The target was a putative bacterial 3-methyladenine DNA glycosylase: MAKPADGFVLGQEFFDRDTVTIARELLGKVLVREIDGTRLWGRLVEVEAYLGPDDLAAHSRGGRRTPRTEVMFGAPGHAYVYFTYGMHWCLNFVTREEGVPQAVLVRALEPGPGVGRCGGPGLVTRALSIDRALNGVRLQPPDLYVIDDGAPRQRVFVTPRIGVQGTGRWEKRHLRFCVDSPYLSRRLKKA

The starting binder was a nanobody of 126 residues: QVQLQESGGGLVMTGGSLRLSCAVSGRTSSIIFIAWFRQAPGKEREFVSGMVWKDGKTYSADSVKDRFTISRDKTKNTVYLQMNSLKPEDTAVYYCAAIARGRDADVEDADDYDYWGQGTQVTVSS

This is the structural model for those sequences.
């Protein structure tokens, strides 16, 4: 994988757009985590869109605004990081204008050099040392940010989201976006 | 229907220990995650420590992880919070709470919990 050190950083304006559009465009971009001068990175291969307040699978469903979900209602281009009963952290990028509680979940990366497995949302956060300390941070250097390094765009495949059972018609909505990659958390069905 | 009933609260000196109990009854097989929260006067409820019901894996808030331990007695369907090295800032009403719905949840968000006990007061005096 090419070194992404000189790529274009995606600013707040990138995240202040339609959440599905953002999810598609994030594929092939590079997620960078910098810790004490060491850069860890991976290429985004799998993401999911969460379209609160109407989305019953979203933490902001029904307009739920709690101290924990407050970040989702804030400015775009910020991280929303939470711990789930699957015993791992999940990283989300807040999207849309302030007051609209939508986000993109990072599910998998193609790992960069020296980075461990990233084929699941908990594996991503473990590999990039992402935890509570990054909740609410702005997506910008030095700590956590996304780079467009000019990699060619790949075909995007769209499926239902993973792990959203019990959300009625929302469990069948095609809001999981991925490229054909061996690094996916769940393989694509053959066409 | 899940019912949760806390006990074991009381007055304790700084540096002391106390063990809280949460009796769990009803449809206990529906429980996914069970946790202790606390609420000090004038503050919001905050997550303390929790446990995955089926396999017993635990997760605790950083402020207490070296001092508080959550455990479970499967034969009595009772969950415990062992509190050691207590400080005045640990003074609060402690609540037992459970998640029983299968959708994703932030375990630190009190609004993601489906069942709550009535609470037990812990007071740590200096």
């Amino acid at each position: 994988m090419a070194k992404p050190a000189d790529g274009f950083v995606l600013g707040q304006e990138f995240f202040d757009r339609d959440t599905v559009t953002i999810a598609r465009e994030l594929l092939g971009k590079v997620l960078v985590r910098e810790i004490d001068g060491t850069r860890l990175w991976g290429r985004l291969v799998e993401v999911e869109a969460y379209l609160g307040p109407d989305d019953l699978a979203a933490h902001s469903r029904g307009g739920r605004r709690t101290p924990r979900t407050e970040v989702m209602f804030g400015a775009p281009g910020h991280a929303y990081v939470y711990f789930t009963y699957g015993m791992h952290w999940c990283l989300n990028f807040v999207t849309r204008e302030e007051g609209v509680p939508q986000a993109v979940l990072v599910r998998a990366l193609e790992p960069g050099p020296g980075v461990g497995r990233c084929g699941g949302p908990g594996l991503v956060t473990r590999a990039l040392s992402i935890d509570r300390a990054l909740n609410g941070v702005r997506l910008q250097p030095p700590d956590l940010y996304v780079i467009d390094d000019g990699a060619p765009r790949q075909r995007v495949f769209v499926t239902p989201r993973i792990g959203v059972q019990g959300t009625g018609r929302w469990e069948k909505r095609h809001l999981r976006f991925c490229v054909d990659s061996p690094y996916l958390s769940r393989r694509l069905k053959k066409a | 229907q899940v019912q949760l009933q806390e006990s074991g609260g009381g007055l304790v000196m700084t540096g002391g220990s106390l063990r809280l109990s949460c009796a769990v009854s009803g449809r206990t097989s529906s429980i996914i995650f069970i946790a202790w929260f606390r609420q000090a006067p004038g503050k919001e409820r905050e997550f303390v420590s929790g446990m995955v019901w089926k396999d017993g894996k635990t997760y605790s808030a950083d402020s207490v992880k070296d001092r508080f331990t959550i455990s479970r007695d499967k034969t009595k369907n009772t969950v415990y919070l062992q509190m050691n090295s207590l400080k005045p800032e640990d003074t609060a009403v402690y609540y037992c709470a459970a998640i029983a719905r299968g959708r994703d949840a932030d375990v630190e968000d009190a609004d993601d919990y489906d069942y709550w006990g009535q609470g037990t007061q812990v007071t740590v005096s200096s």

The site combined an aromatic and hydrophobic patch (target Tyr80, Tyr82, Phe83, Tyr85, Met87 and Trp89) with the basic residues Arg61, Arg64, Arg68 and Arg132. The nanobody's CDR3 made most of the contacts, while CDR1 rested on target Tyr85 and CDR2 met Phe83, Met87 and Arg132. Numbering is sequential along each chain and follows no antibody scheme. All structures and binding effects were computed predictions, not experimental measurements. Each design was made from the best sequence so far, called the parent sequence, and compared with it.

The first design introduced Gly102Pro in CDR3, where the glycine backbone had hydrogen-bonded to target Tyr85. Taken on its own, the edit appeared to favor predicted binding, and it was kept. Proline only grazed target Tyr85 and Gln165. Elsewhere, binder Asp111 gained a salt bridge to target Arg64, and binder Asp104 lost its hydrogen bond to Thr84. With so little direct contact, proline may have helped by restricting the loop to a suitable shape.

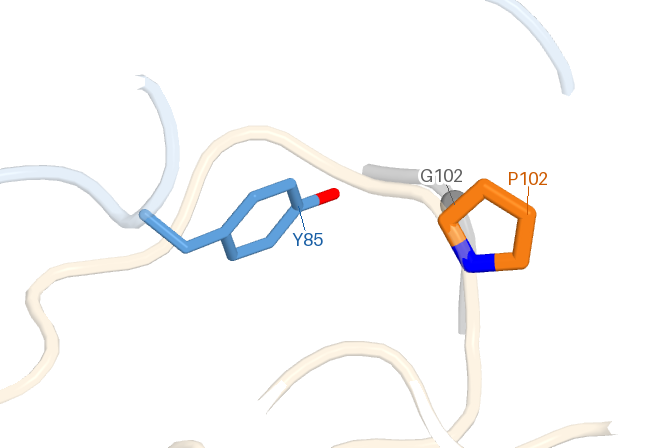
Gly102Pro beside target Tyr85, with the old residue in gray, the new side chain in orange and the target residue in blue. Only one of the repeated predictions is pictured each time, with dashes for its possible hydrogen bonds; the discussion ignores those that don't recur across predictions.

Asp106Ile replaced a CDR3 aspartate that lay against target Tyr82 and formed a salt bridge with Arg68. This variant was predicted to be a far weaker binder than the parent sequence and was set aside. No reliable binding pose emerged. Isoleucine probably left the arginine without its countercharge while placing a branched hydrocarbon in a polar setting.

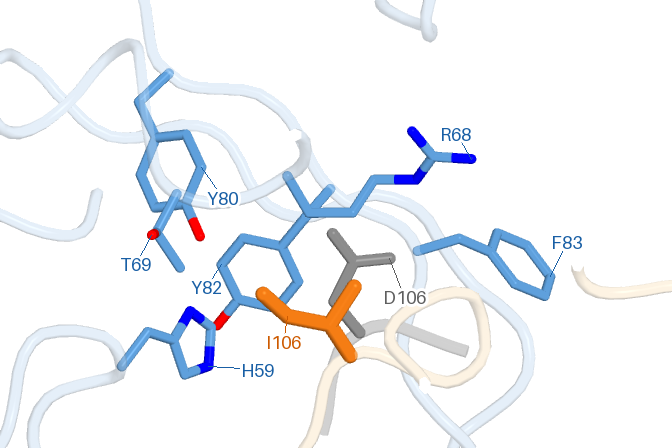
Asp106Ile among target residues including Arg68, Tyr80 and Tyr82.

Ile32Leu and Phe33Asp together altered neighboring CDR1 residues that both rested on target Tyr85. With these edits, the binder was expected to bind much less avidly, and neither was retained. The complex could not be modelled with confidence. Exchanging an aromatic ring for a carboxylate beside the tyrosine was a plausible cause, although the different branching of leucine could also have contributed.

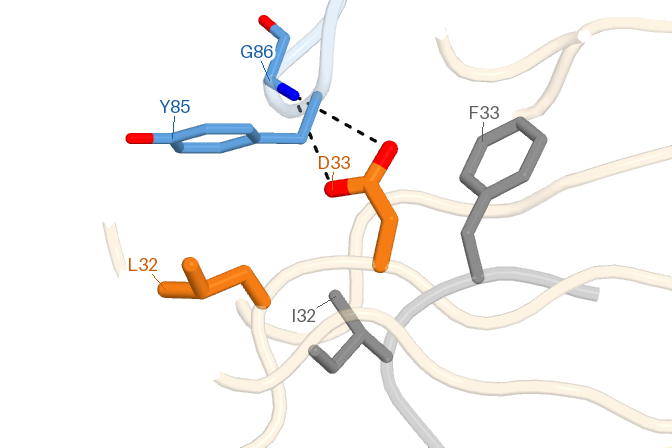
Ile32Leu and Phe33Asp near target Tyr85 and Gly86.

Phe33Trp enlarged the CDR1 ring that lay against target Tyr85. Predicted engagement of the target intensified, and Trp33 entered the parent sequence. The indole kept the tyrosine contact and also reached target Met87, while binder Asp111 lost its contact and salt bridge with Arg64. The broader ring probably helped by covering more of the hydrophobic patch, since methionine's flexible, polarizable side chain fits well against aromatic faces.

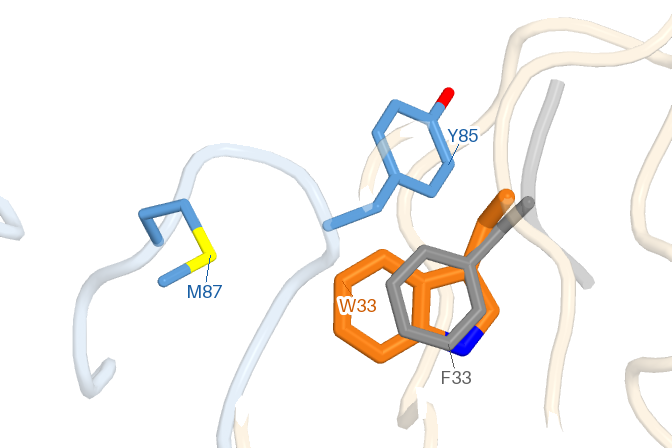
Phe33Trp with target Tyr85 and Met87.

The next design combined Ala105Tyr and Glu108Asp in CDR3. The alanine had touched target Tyr85, and the glutamate had formed a salt bridge with target Arg132. Following these edits, the complex showed severely impaired binding in the prediction, and both were dropped. There was no dependable pose to inspect. Tyrosine may have crowded the interface, or the shorter acid may have met its arginine less comfortably, but the effects could not be separated.

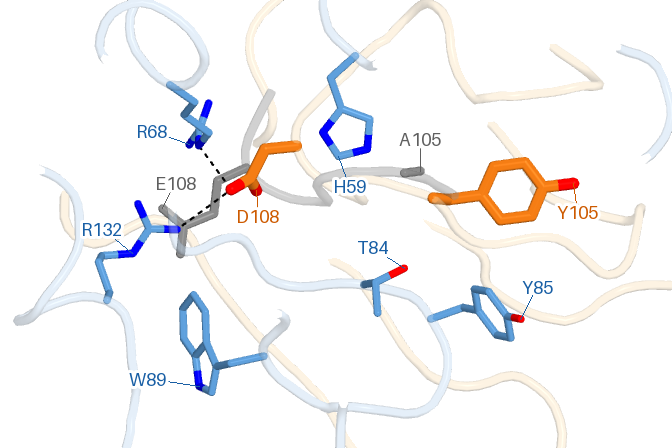
Ala105Tyr and Glu108Asp amid target residues including Arg68, Tyr85, Trp89 and Arg132.

Ala105Thr was paired with Asp111Tyr, changing CDR3 residues that had rested on target Tyr85 and Thr66, respectively. Taken together, the edits appeared to favor computed binding, and both were carried forward. Thr105 stayed against Tyr85, while Tyr111 kept the Thr66 contact and added a backbone hydrogen bond to target Arg64. A salt bridge that binder Asp109 had made with that arginine was lost. The larger side chains may have filled the interface better, though neither could be credited alone.

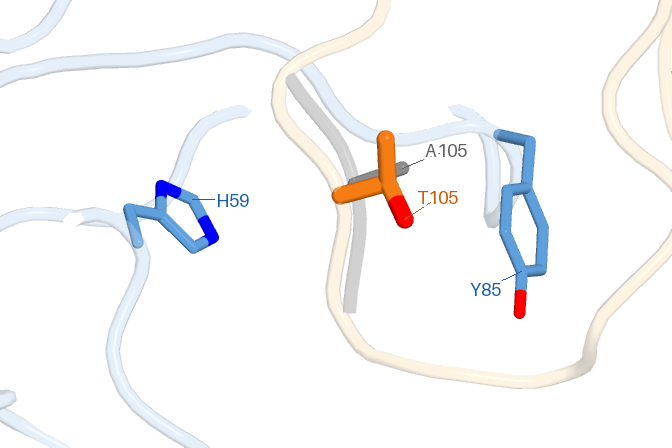
Ala105Thr near target His59 and Tyr85.

Glu108Ser removed the CDR3 carboxylate that paired with target Arg132. As a variant of the parent sequence, it was a much weaker predicted binder, so glutamate stayed. Serine found no lasting contact with the target. Binder Asp106 also lost a hydrogen bond to target Tyr80, and binder Asp109 lost both its hydrogen bond and its packing with Thr66. The salt bridge therefore seemed to help position the surrounding loop as well as supplying its own attraction.

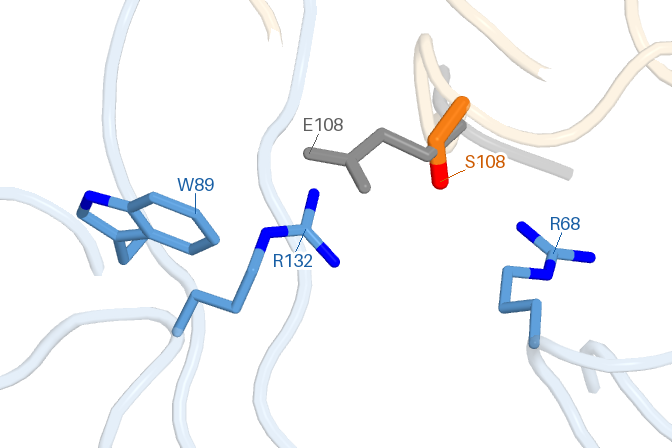
Glu108Ser with target Arg68, Trp89 and Arg132.

Trp33Phe and Tyr111Asn were then made together. The tryptophan had spanned target Tyr85 and Met87, and the tyrosine had touched Thr66 and made a backbone hydrogen bond to Arg64. With this pair, the binder was predicted to bind far less avidly, and the parent sequence stood. Phe33 retained only the Tyr85 contact, whereas Asn111 kept both of the tyrosine's interactions. Losing Met87 offered a partial explanation, but the contacts did not clearly account for so large a decline.

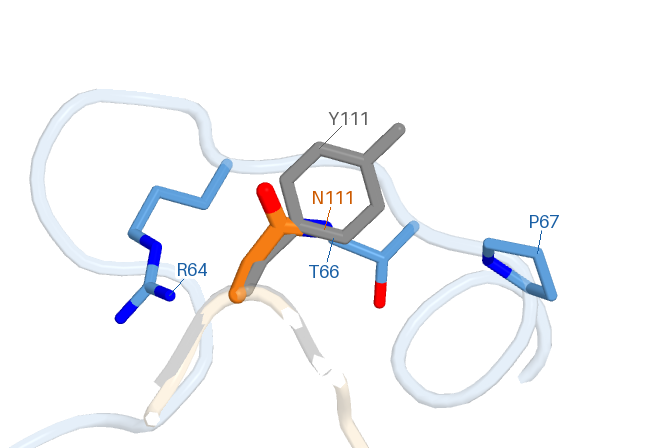
Tyr111Asn beside target Arg64, Thr66 and Pro67.

Trp33Phe was next made alone, again replacing the indole that covered target Tyr85 and Met87. Modelled engagement waned, and tryptophan was retained. Phenylalanine again missed Met87, while binder Asp109 gained a salt bridge to target Arg64 and binder Asp106 lost its hydrogen bond to Tyr80. The result supported the value of the larger ring. Because the decline was smaller than for the double edit, it also suggested that Tyr111Asn had carried a cost of its own.

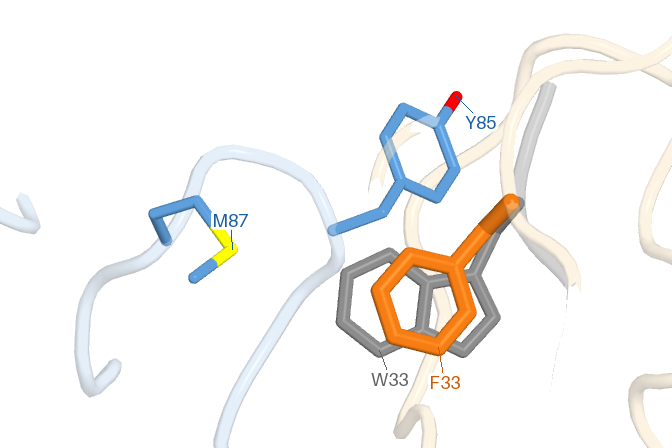
Trp33Phe with target Tyr85 and Met87.

Asp106Pro changed the aspartate that, in this parent sequence, paired with target Arg68, lay against Tyr82 and hydrogen-bonded to Tyr80. Following the edit, computed binding was greatly impaired, and the design was discarded. Proline settled against target His59 and Tyr82 but supplied neither polar interaction. Target Arg68 paired with binder Glu108 instead and lost contact with binder Asp109, while binder Tyr111 traded its backbone hydrogen bond to Arg64 for packing. These new contacts apparently could not replace a well-placed carboxylate, and proline may also have strained the loop.

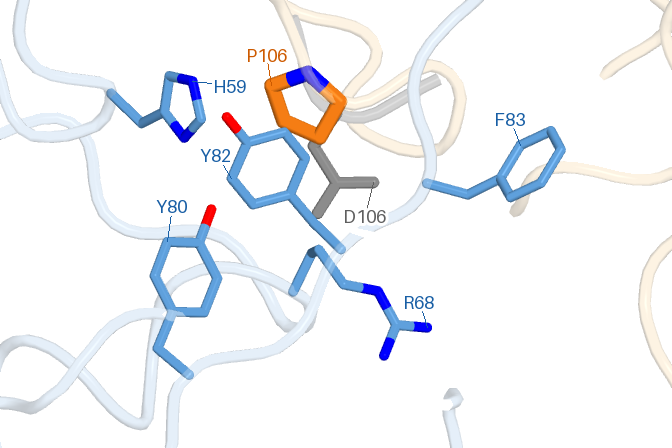
Asp106Pro among target residues including His59, Arg68, Tyr80 and Tyr82.

Arg101Lys exchanged one basic residue for another at a CDR3 position that only brushed target Tyr85. On its own, the edit appeared roughly neutral for predicted binding, and the parent sequence kept its arginine. Lysine made the same glancing contact. Preserving the charge at such a peripheral position probably left the target facing much the same surface.

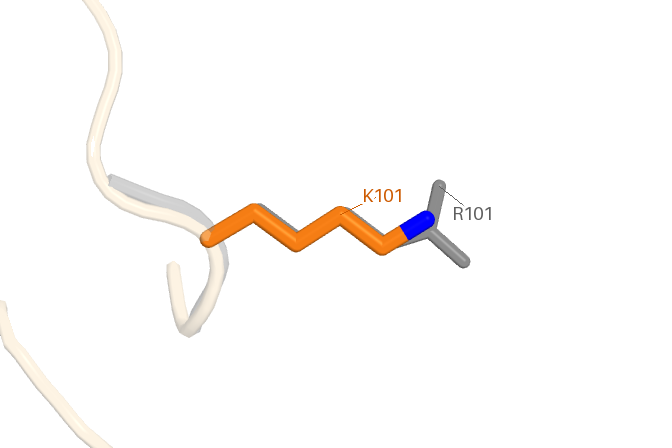
Arg101Lys, with no target residue close enough to be drawn.

Thr58Asn in CDR2 was combined with Glu108Asp in CDR3. The threonine had scarcely reached target Met87, and the glutamate had paired with Arg132. The variant was predicted to be a far weaker binder than the parent sequence and was not adopted. Asn58 remained marginal, while Asp108 kept the salt bridge and also touched target Arg68. Elsewhere, binder Asp62 lost a salt bridge to Arg132, and binder Asp106 and Asp109 lost their hydrogen bonds to Tyr80 and Thr66, respectively. Target Arg64 gained a salt bridge with binder Asp109 and packing with Tyr111. Reaching Arg132 with a shorter acid may have displaced neighboring residues, although a contribution from Thr58Asn could not be excluded.

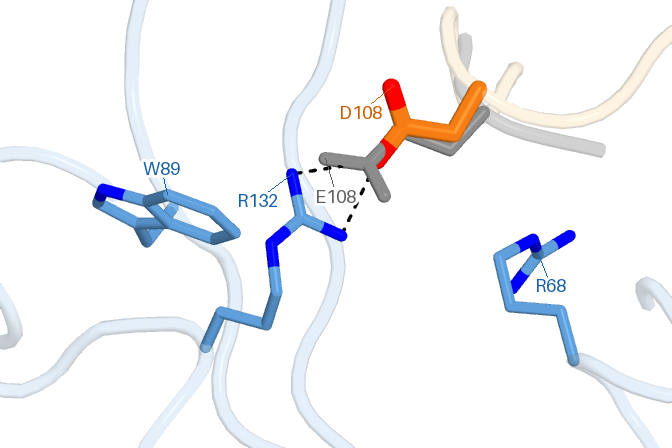
Glu108Asp with target Arg68, Trp89 and Arg132.

Asp112Ile replaced a CDR3 carboxylate that bridged target Arg61 and Arg64. With this edit, the binder was expected to bind less avidly, and aspartate was kept. Isoleucine merely skimmed Arg61. Binder Tyr111 lost its backbone hydrogen bond to Arg64, although binder Thr105 gained one to target Thr84. The likely cost was the loss of negative charge beside the arginines.

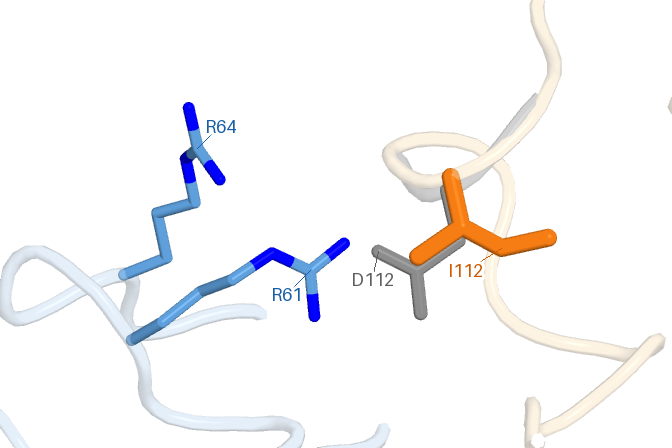
Asp112Ile beside target Arg61 and Arg64.

Asp112Asn turned the same partner of target Arg61 and Arg64 into a neutral amide of similar size. Predicted engagement weakened, leaving the parent sequence unchanged. Asparagine made only faint contact with either arginine. Binder Asp104 and the Thr105 backbone gained hydrogen bonds to target Thr84, and binder Tyr111 gained packing against Arg64. Since neither a hydrocarbon nor a close polar mimic could stand in for aspartate, charge seemed to be the property that mattered.

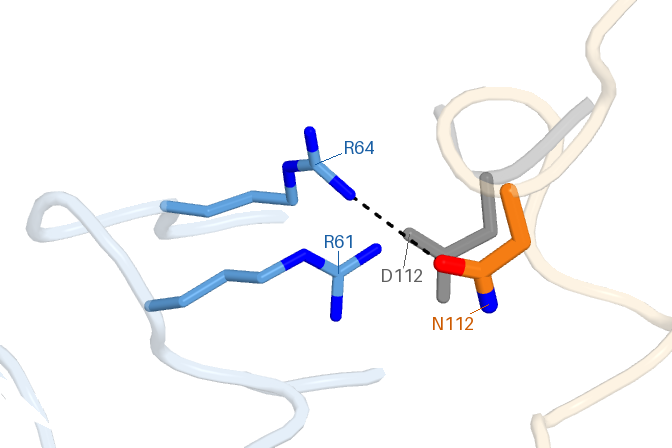
Asp112Asn beside target Arg61 and Arg64.

Asp106Tyr put an aromatic ring in place of the aspartate that contacted target Arg68, Tyr80 and Tyr82. Following this edit, the complex showed sharply impaired predicted binding, and tyrosine was not retained. The binder could not be placed reliably on the target. Although tyrosine can form hydrogen bonds and stack against arginine, it is bulky and, like isoleucine and proline, lacks the negative charge that this position appeared to need.

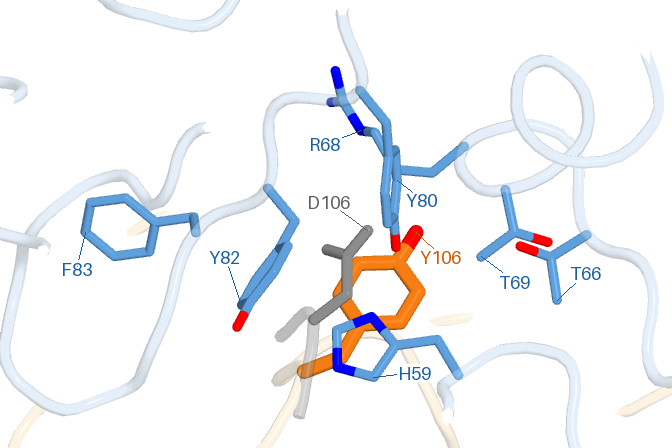
Asp106Tyr among target residues including His59, Arg68, Tyr80 and Tyr82.

The best design overall carried Phe33Trp, Gly102Pro, Ala105Thr and Asp111Tyr. It was predicted to bind far better than the starting nanobody, and its interface was modelled with confidence.

Its sequence was: QVQLQESGGGLVMTGGSLRLSCAVSGRTSSIIWIAWFRQAPGKEREFVSGMVWKDGKTYSADSVKDRFTISRDKTKNTVYLQMNSLKPEDTAVYYCAAIARPRDTDVEDAYDYDYWGQGTQVTVSS

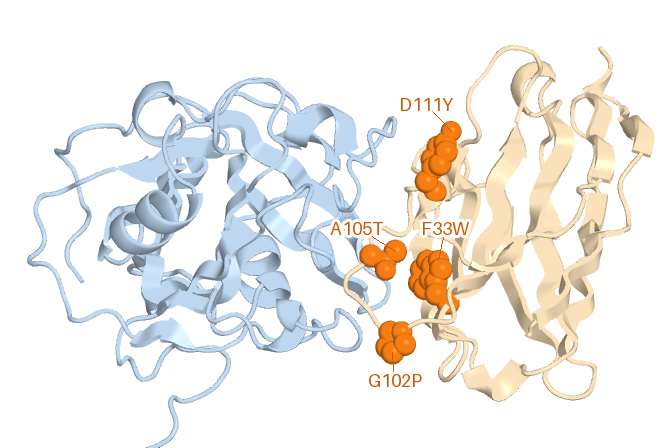
The whole final complex, with the target in pale blue, the binder in pale orange and the side chains that differ from the start as orange spheres.

Against this target, the predictions favored an acidic CDR3 matched to the arginines of the site. Binder Asp106 paired with target Arg68 and hydrogen-bonded to Tyr80, Glu108 reached Arg132, and Asp112 bridged Arg61 and Arg64. On the hydrophobic patch, they favored tryptophan at binder position 33, broad enough to cover both Tyr85 and Met87. They also preferred a rigid proline at 102 and the combination of a compact threonine at 105 with tyrosine at 111, while position 101 accepted either arginine or lysine. Binder Tyr59, Asp104, Val107 and Asp109 supplied further contacts, including a backbone-to-backbone hydrogen bond from Val107 to target Phe83, but were never varied.

The changes to avoid, by these predictions, were removing the negative charge at 106 or 108 and, less severely, at 112, or shrinking the ring at 33. Aspartate at 33 or 108, tyrosine at 105 and asparagine at 111 were also suspect, although each was seen only alongside another edit.